A methionine on one helix of the target, an ADF-H domain-containing protein from Paramecium, lay at the centre of the site, ringed by phenylalanines from a 72-residue minibinder. The structures described here were predicted, and the effect of each edit came from comparing modelled interfaces, so neither was measured.

Target sequence: MNVGTHVSDDCVTEFNKLKLGKQYRYLTFKLNNETNEIVVDHVGERDSSYAEFVSRLQNESRYAVYDYHAQTDDVPPRQVEKLVFIFWSPDANQPVKQKMQYAAAKEALKKKLSGFSKEIQANDPSEVEEAEMRKLVLN

Starting binder sequence: YSDNSLYDPEFRRFFRQFLKNYRRYRRTGRLDFEFDFDDEDDNINYDEVDKDDTPEALRFLRHFERAYFRAQ

This is the structural model for those sequences.
């Protein structure tokens, strides 16, 4: 009997390529409720823009990790790099039960992935705009 | 109503607490969350919220999610 959410080994493998190998800009993950499994959804290459990442956020929940680079407004400016965990849980056109299944499974994924500096939950597109991400990373 | 074996234990725990608090909210109009993380009642109607994709249910869920994970 399969009684718990399983995090695919690929989630950890691809995450380590992002975090330790610096090979990717971002990853997205999805929950397959038929198999009770979290799997890699999309791999964002190192040259991906934040706008490209946002364009993938549809009316279905996703988890994401993003290696965000920003330059401070200081004199002289400094470079900041933060690993951000993003829970995309849109309110629009998604069944409430599906939102809840993602919410409940989030900690299983987070237990397998480590080293996040920041975490956000976004329920609408305004909460993942780049200005908001920049504020989160530089705060 | 639904088969509990289709859902992992963490989801069942979350959903059970959601239903208890959502029913109380529907009766009283109050956002007063009470959590019992040791509750093992498996009499769960997983279809209760599917027909209720209203904006009010979504607003409640946002408040509930934040409170639930903060209390864990």
């Amino acid at each position: 009997m399969n009684v718990g959410t399983h995090v695919s080994d690929d989630c950890v493998t691809e995450f380590n390529k992002l975090k330790l190998g610096k090979q990717y800009r971002y990853l997205t993950f999805k929950l397959n409720n038929e198999t009770n499994e979290i799997v890699v959804d999309h791999v964002g290459e190192r040259d991906s823009s934040y706008a490209e990442f946002v364009s993938r956020l549809q009316n279905e929940s996703r988890y994401a990790v993003y290696d965000y680079h920003a330059q401070t407004d200081d004199v002289p400016p400094r470079q900041v790099e933060k690993l951000v965990f993003i829970f995309w849980s849109p309110d629009a056109n998604q069944p409430v039960k599906q939102k809840m299944q993602y919410a409940a499974a989030k900690e299983a994924l987070k237990k397998k992935l480590s080293g996040f500096s920041k975490e956000i939950q976004a329920n609408d597109p305004s909460e993942v705009e780049e200005a908001e991400m920049r504020k989160l990373v530089l705060n | 109503y639904s088969d509990n074996s289709l859902y992992d234990p963490e989801f069942r725990r979350f959903f059970r607490q959601f239903l208890k608090n959502y029913r109380r909210y529907r009766r009283t109009g109050r956002l007063d969350f009470e959590f019992d993380f040791d509750d093992e009642d498996d009499n769960i109607n997983y279809d209760e919220v599917d027909k209720d994709d209203t904006p009010e249910a979504l607003r409640f869920l946002r408040h509930f999610e934040r409170a639930y994970f903060r209390a864990q």

That methionine was M100. In the starting design, F11, F14, F15 and F18 on the binder's first helix gathered around it. On the second helix, D47 and D50 formed salt bridges with target K97. The third helix laid L58, L61, R62, E65 and F69 across a surface that included target D91, K99, A103 and Q121.

## Trial 1: D8S

With D8S, predicted affinity improved greatly over the starting design. Binder D8, in the loop before the first helix, had rested against target G4 and hydrogen-bonded to T5. Serine only grazed target T5 and N36, but its neighbours took up new contacts: binder P9 and E10 settled against target G4, and the backbone of binder N4 bonded to target N2. The salt bridge from binder D50 was lost. A small, uncharged residue may have let the whole segment sit better, even while doing less itself. D8S was carried forward.

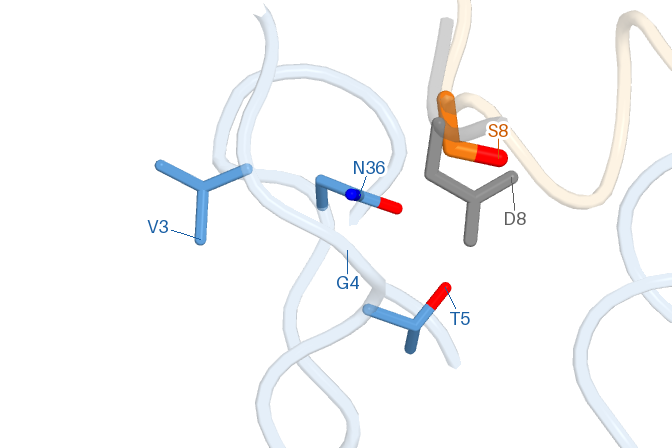
D8S beside target V3, G4, T5 and N36, with the old side chain in gray, the new one in orange and target residues in blue. Each close-up shows one of several predicted models, with close polar atoms joined by dashes; the text counts only contacts that most of the models share.

## Trial 2: L58Q

As for L58Q, the binder was predicted to bind worse than the best design so far. L58, on the third helix, had lain against target D91, V96 and K99. Glutamine stayed against D91 and V96 and added hydrogen bonds to K99 and the Q94 backbone, while binder Y7 and E10 lost contacts elsewhere. Polar groups must shed water to bond at an interface, so the new bonds may have earned too little to cover those losses. The edit was set aside.

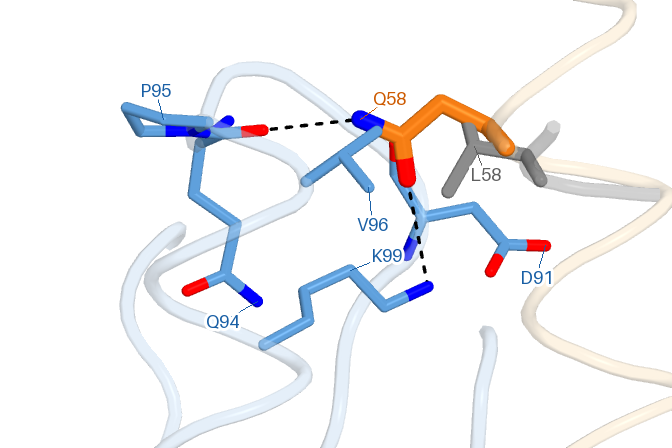
L58Q with target D91, Q94, P95, V96 and K99.

## Trial 3: Y46F/L58Q

Under Y46F/L58Q, computed affinity moved downward. On the second helix, the backbone of Y46 had hydrogen-bonded to target K97, whereas F46 made no lasting contact. Binder Q58 again reached the target's Q94 backbone, but binder D47 lost its salt bridge to K97. Because the bond at position 46 came from the backbone, the missing tyrosine hydroxyl did not directly explain its loss. Y46F was never tested alone, and the pair was dropped.

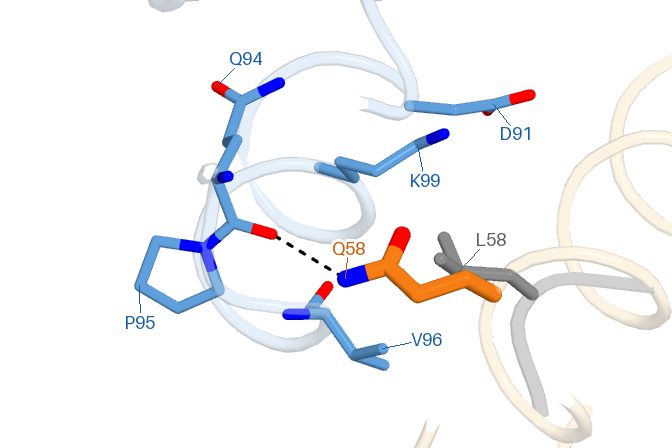
The L58Q edit of this pair, with target D91, Q94, P95, V96 and K99.

## Trial 4: T54V

After T54V, predicted affinity was greatly diminished relative to the best design so far. T54, in the loop before the binder's third helix, had touched target V96, and with valine there the binder could not be placed reliably. Valine is about the size of threonine but has a methyl in place of the hydroxyl. That hydroxyl may have helped shape the loop or start the helix, though without a dependable structure this remained a guess. T54 stayed.

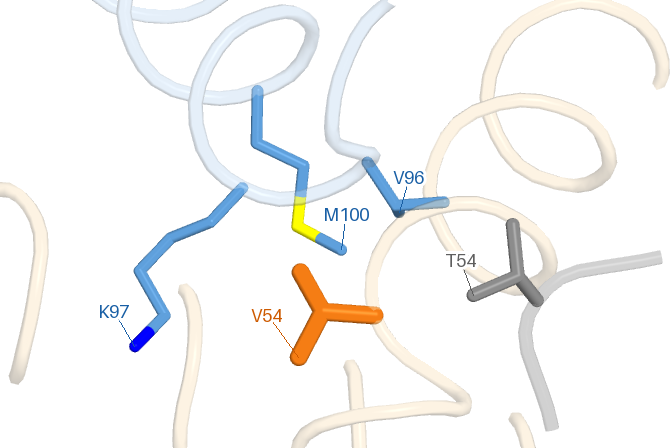
T54V laid onto the earlier design's pose, near target V96, K97 and M100.

## Trial 5: F14W

With F14W, the binder ended up binding far worse in the model. On the first helix, tryptophan met the same target residues as phenylalanine: M100, A103 and A104. Elsewhere, binder E65 gained polar contacts, while Y7 and D47 let go of target K97 and E10 left target A104. The larger ring probably shifted the binder on a surface that phenylalanine already fitted. F14 was kept.

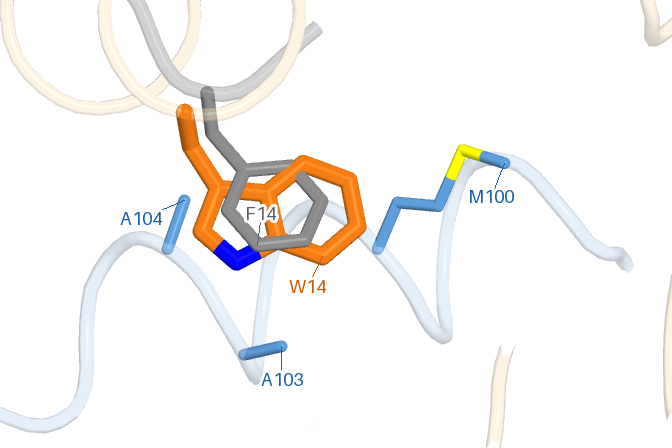
F14W against target M100, A103 and A104.

## Trial 6: E65R/F69S

E65R/F69S moved the expected affinity downward. On the third helix, E65 had touched target A103 and bonded to Q121, and F69 had covered A103 and E107. Arginine reached target F87 and bonded to S89, Q121 and N123, but brought its positive charge close to target K99. Serine replaced the ring's contacts with a hydrogen bond to E107. Charge repulsion or lost nonpolar contact could have been responsible, and this trial could not separate them. Neither edit was adopted.

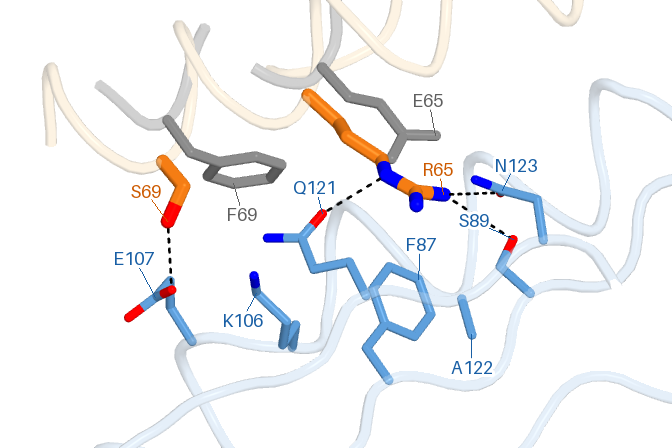
E65R/F69S among target residues including F87, S89, E107, Q121 and N123.

## Trial 7: E10N

E10N left computed affinity far below that of the best design so far. E10, early in the first helix, had touched target G4 and A104 and hydrogen-bonded to both the backbone and side chain of T5. Asparagine merely brushed A104, and binder N4, F11 and F14 also lost contacts. Shorter and uncharged, it apparently could not take over the bonds to T5. E10 stayed.

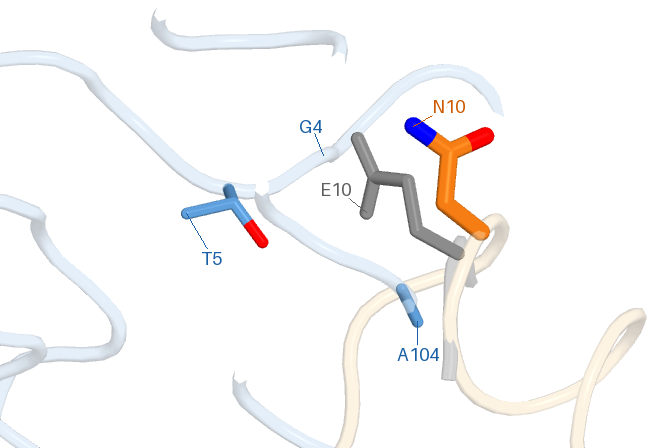
E10N with target G4, T5 and A104.

## Trial 8: S5L

As for S5L, the modelled binder ended up binding worse. S5, in the binder's opening loop, had only skimmed target N2. The variant bonded to N2 through its backbone, but binder Y7 lost target K97 and binder E10 lost target G4. The leucine side chain found no evident partner and may have disturbed the loop. It was not kept.

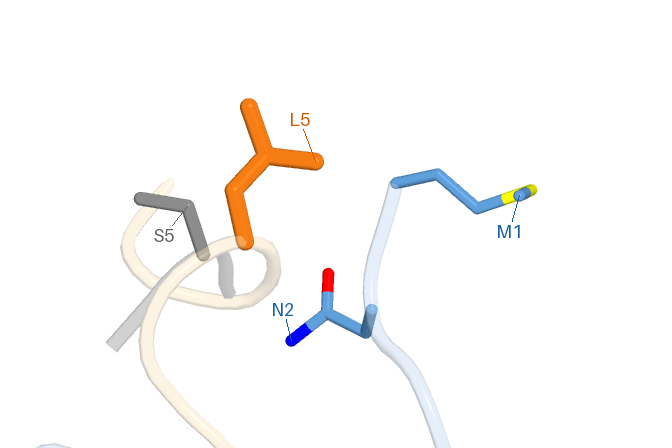
S5L beside target M1 and N2.

## Trial 9: F18D

Under F18D, predicted affinity fell steeply. F18, on the first helix, had leaned on target M100, and the aspartate variant gave no trustworthy bound arrangement. Burying a charge among nonpolar side chains is costly, so the edit plausibly disrupted the cluster around M100, the binder's own fold, or both. F18 remained.

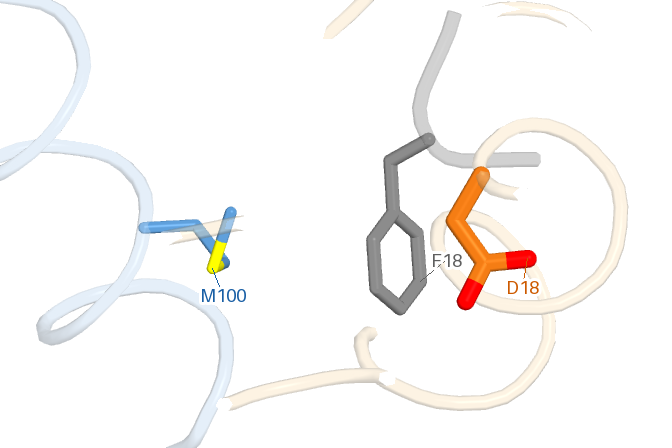
F18D with target M100.

## Trial 10: L58M/E65Q

With L58M/E65Q, modelled affinity was much diminished versus the best design so far. Binder M58 touched target D91, V96 and K99, as leucine had. Binder Q65 kept the bond to target Q121 but lost contact with A103. Elsewhere, binder D50 regained its salt bridge and E10 left target A104. These modest changes did not explain so large a drop, and neither edit could be blamed alone. Both were discarded.

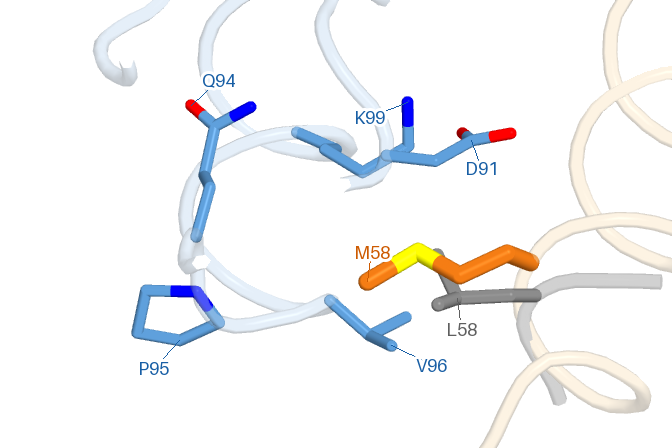
The L58M edit of this pair, with target D91, Q94, P95, V96 and K99.

## Trial 11: E10S

Given E10S, the binder was expected to bind far worse. Serine made only a glancing contact with target T5, giving up glutamate's hydrogen bonds there and its contacts with G4 and A104. Together with E10N, this suggested that polarity alone was insufficient at binder position 10, and that glutamate's reach, charge or both mattered. E10 was again retained.

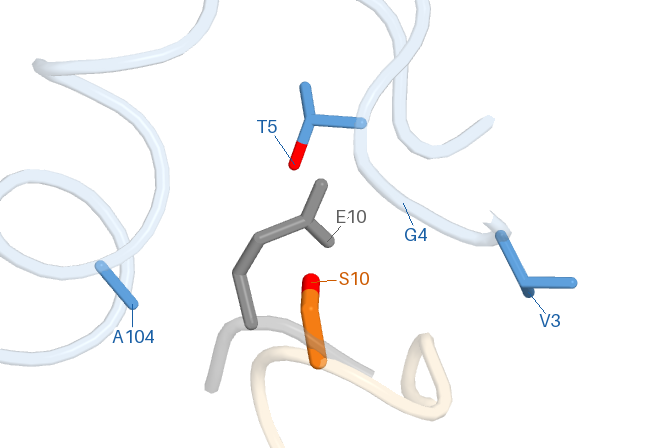
E10S with target V3, G4, T5 and A104.

## Trial 12: L58Q/E65M

Under L58Q/E65M, predicted affinity moved upward. Binder Q58 bonded to target K99 and the Q94 backbone, as in trial 2. Binder M65 gave up glutamate's hydrogen bond and lay against target F87, A103 and Q121, a patch suited to a flexible nonpolar chain. Binder D53 also gained contacts with target P95 and V96.

Since L58Q alone had hurt the same parent design, the gain pointed to E65M, either by itself or in cooperation with Q58. Both edits were carried forward alongside D8S.

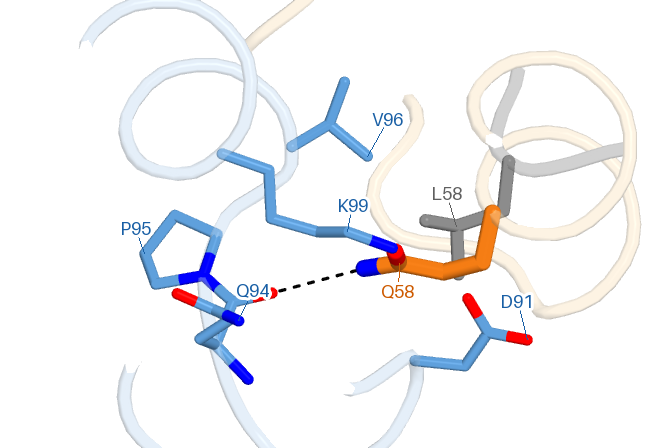
L58Q in the paired variant, with target D91, Q94, P95, V96 and K99.

## Trial 13: F69S

With F69S, computed affinity stayed about level with the best design so far. Binder F69 had by now come to rest against target F87, A103 and K106, and serine exchanged those contacts for a hydrogen bond to K106. Either the ring contributed little or the bond made up for it. This cast suspicion on E65R in trial 6, although the parent design differed. F69 stayed.

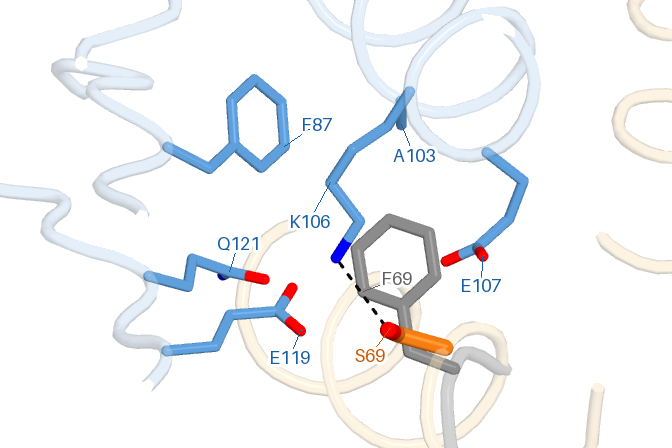
F69S with target F87, A103, K106, E107, E119 and Q121.

## Trial 14: F11D

As for F11D, the binder ended up with far worse predicted binding. F11, on the first helix, had spanned target K97, M100, Q101 and A104. Of these, aspartate kept only A104, and it bonded instead to target T5 and N36. Binder E10 meanwhile lost its hold on G4 and the T5 backbone. The edit seemed both to uncover part of M100 and to compete with a useful neighbour, and it was dropped.

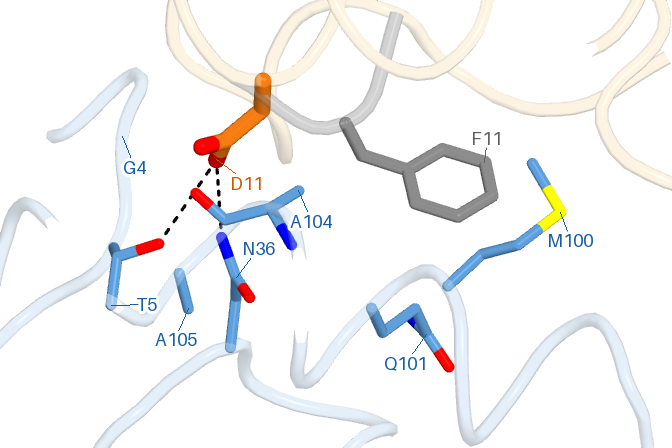
F11D among target residues including T5, N36, M100, Q101 and A104.

## Trial 15: F18I

F18I sent modelled affinity sharply downward. Isoleucine still touched target M100, but contacts shifted elsewhere: binder V49, D50 and D53 gained some, while F11, Q58 and R62 lost others. Since both aspartate and a nonpolar replacement fared badly, position 18 probably depended on the size and flat shape of the ring. F18 was kept.

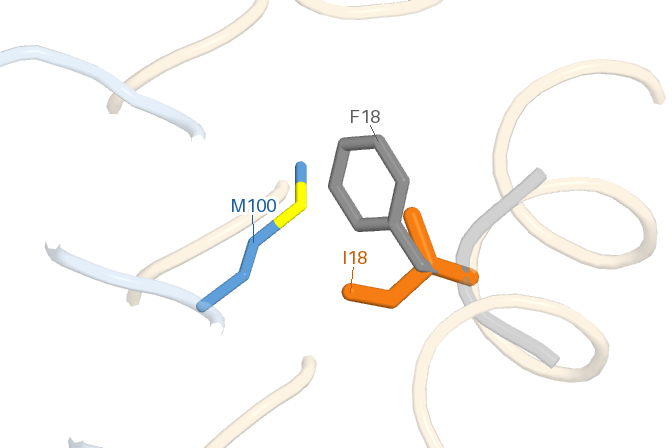
F18I against target M100.

## Trial 16: D52Y

With D52Y, predicted affinity improved over the best design so far. At the end of the binder's second helix, aspartate and tyrosine alike scarcely reached target V96. Binder V49 gained contact with target K97 and M100, and binder D53 with V96, while binder F11 and Y46 lost contacts. The tyrosine's own contacts did not explain the gain, which may have come from a change in how the helix sat. D52Y was carried forward.

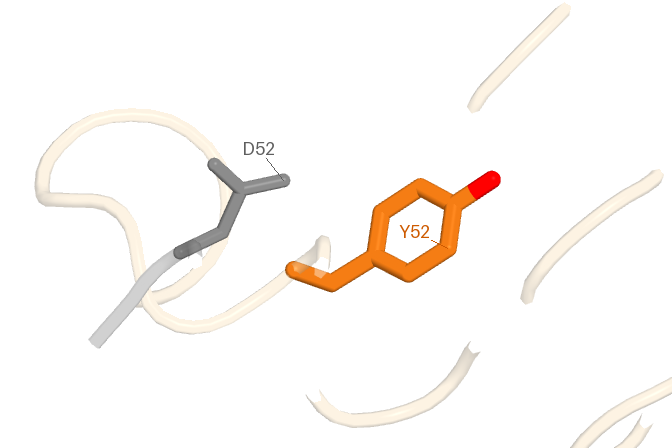
D52Y, with no target residue near enough to be drawn.

## The best design and what the predictions favored

The best design overall was D8S/D52Y/L58Q/E65M, predicted to bind far better than the start, with a confidently modelled interface.

Final binder sequence: YSDNSLYSPEFRRFFRQFLKNYRRYRRTGRLDFEFDFDDEDDNINYDEVDKYDTPEAQRFLRHFMRAYFRAQ

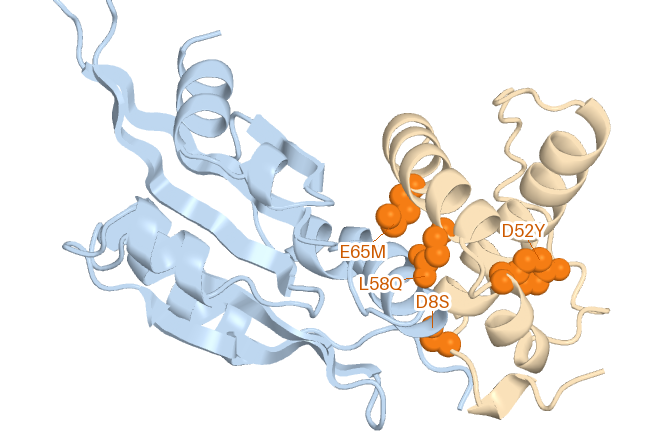
The whole final complex, with the target in pale blue, the binder in pale orange and side chains that differ from the start as orange spheres.

The predictions favored a nonpolar cover over target M100 and the neighbouring A103 and A104, built on phenylalanines at binder positions 11, 14 and 18. Binder F15, V49 and L61 also touched M100 but were never varied. Toward the target's N-terminus, the preferred arrangement was glutamate at binder position 10, bonding to target T5, with serine at positions 5 and 8.

On the third helix, methionine at 65 suited the patch by target F87, and glutamine at 58 came out ahead only in its company. Binder R62 and R66 formed salt bridges with target D91 and E127, though their worth went untested. Position 69 tolerated serine, and tyrosine was preferred to aspartate at 52 for reasons that remained unclear.

The predictions argued against aspartate at binder position 11 or 18, a larger ring at 14, isoleucine at 18, a short neutral residue at 10 and valine for threonine at 54. Less certainly, they also disfavored a positive charge near target K99.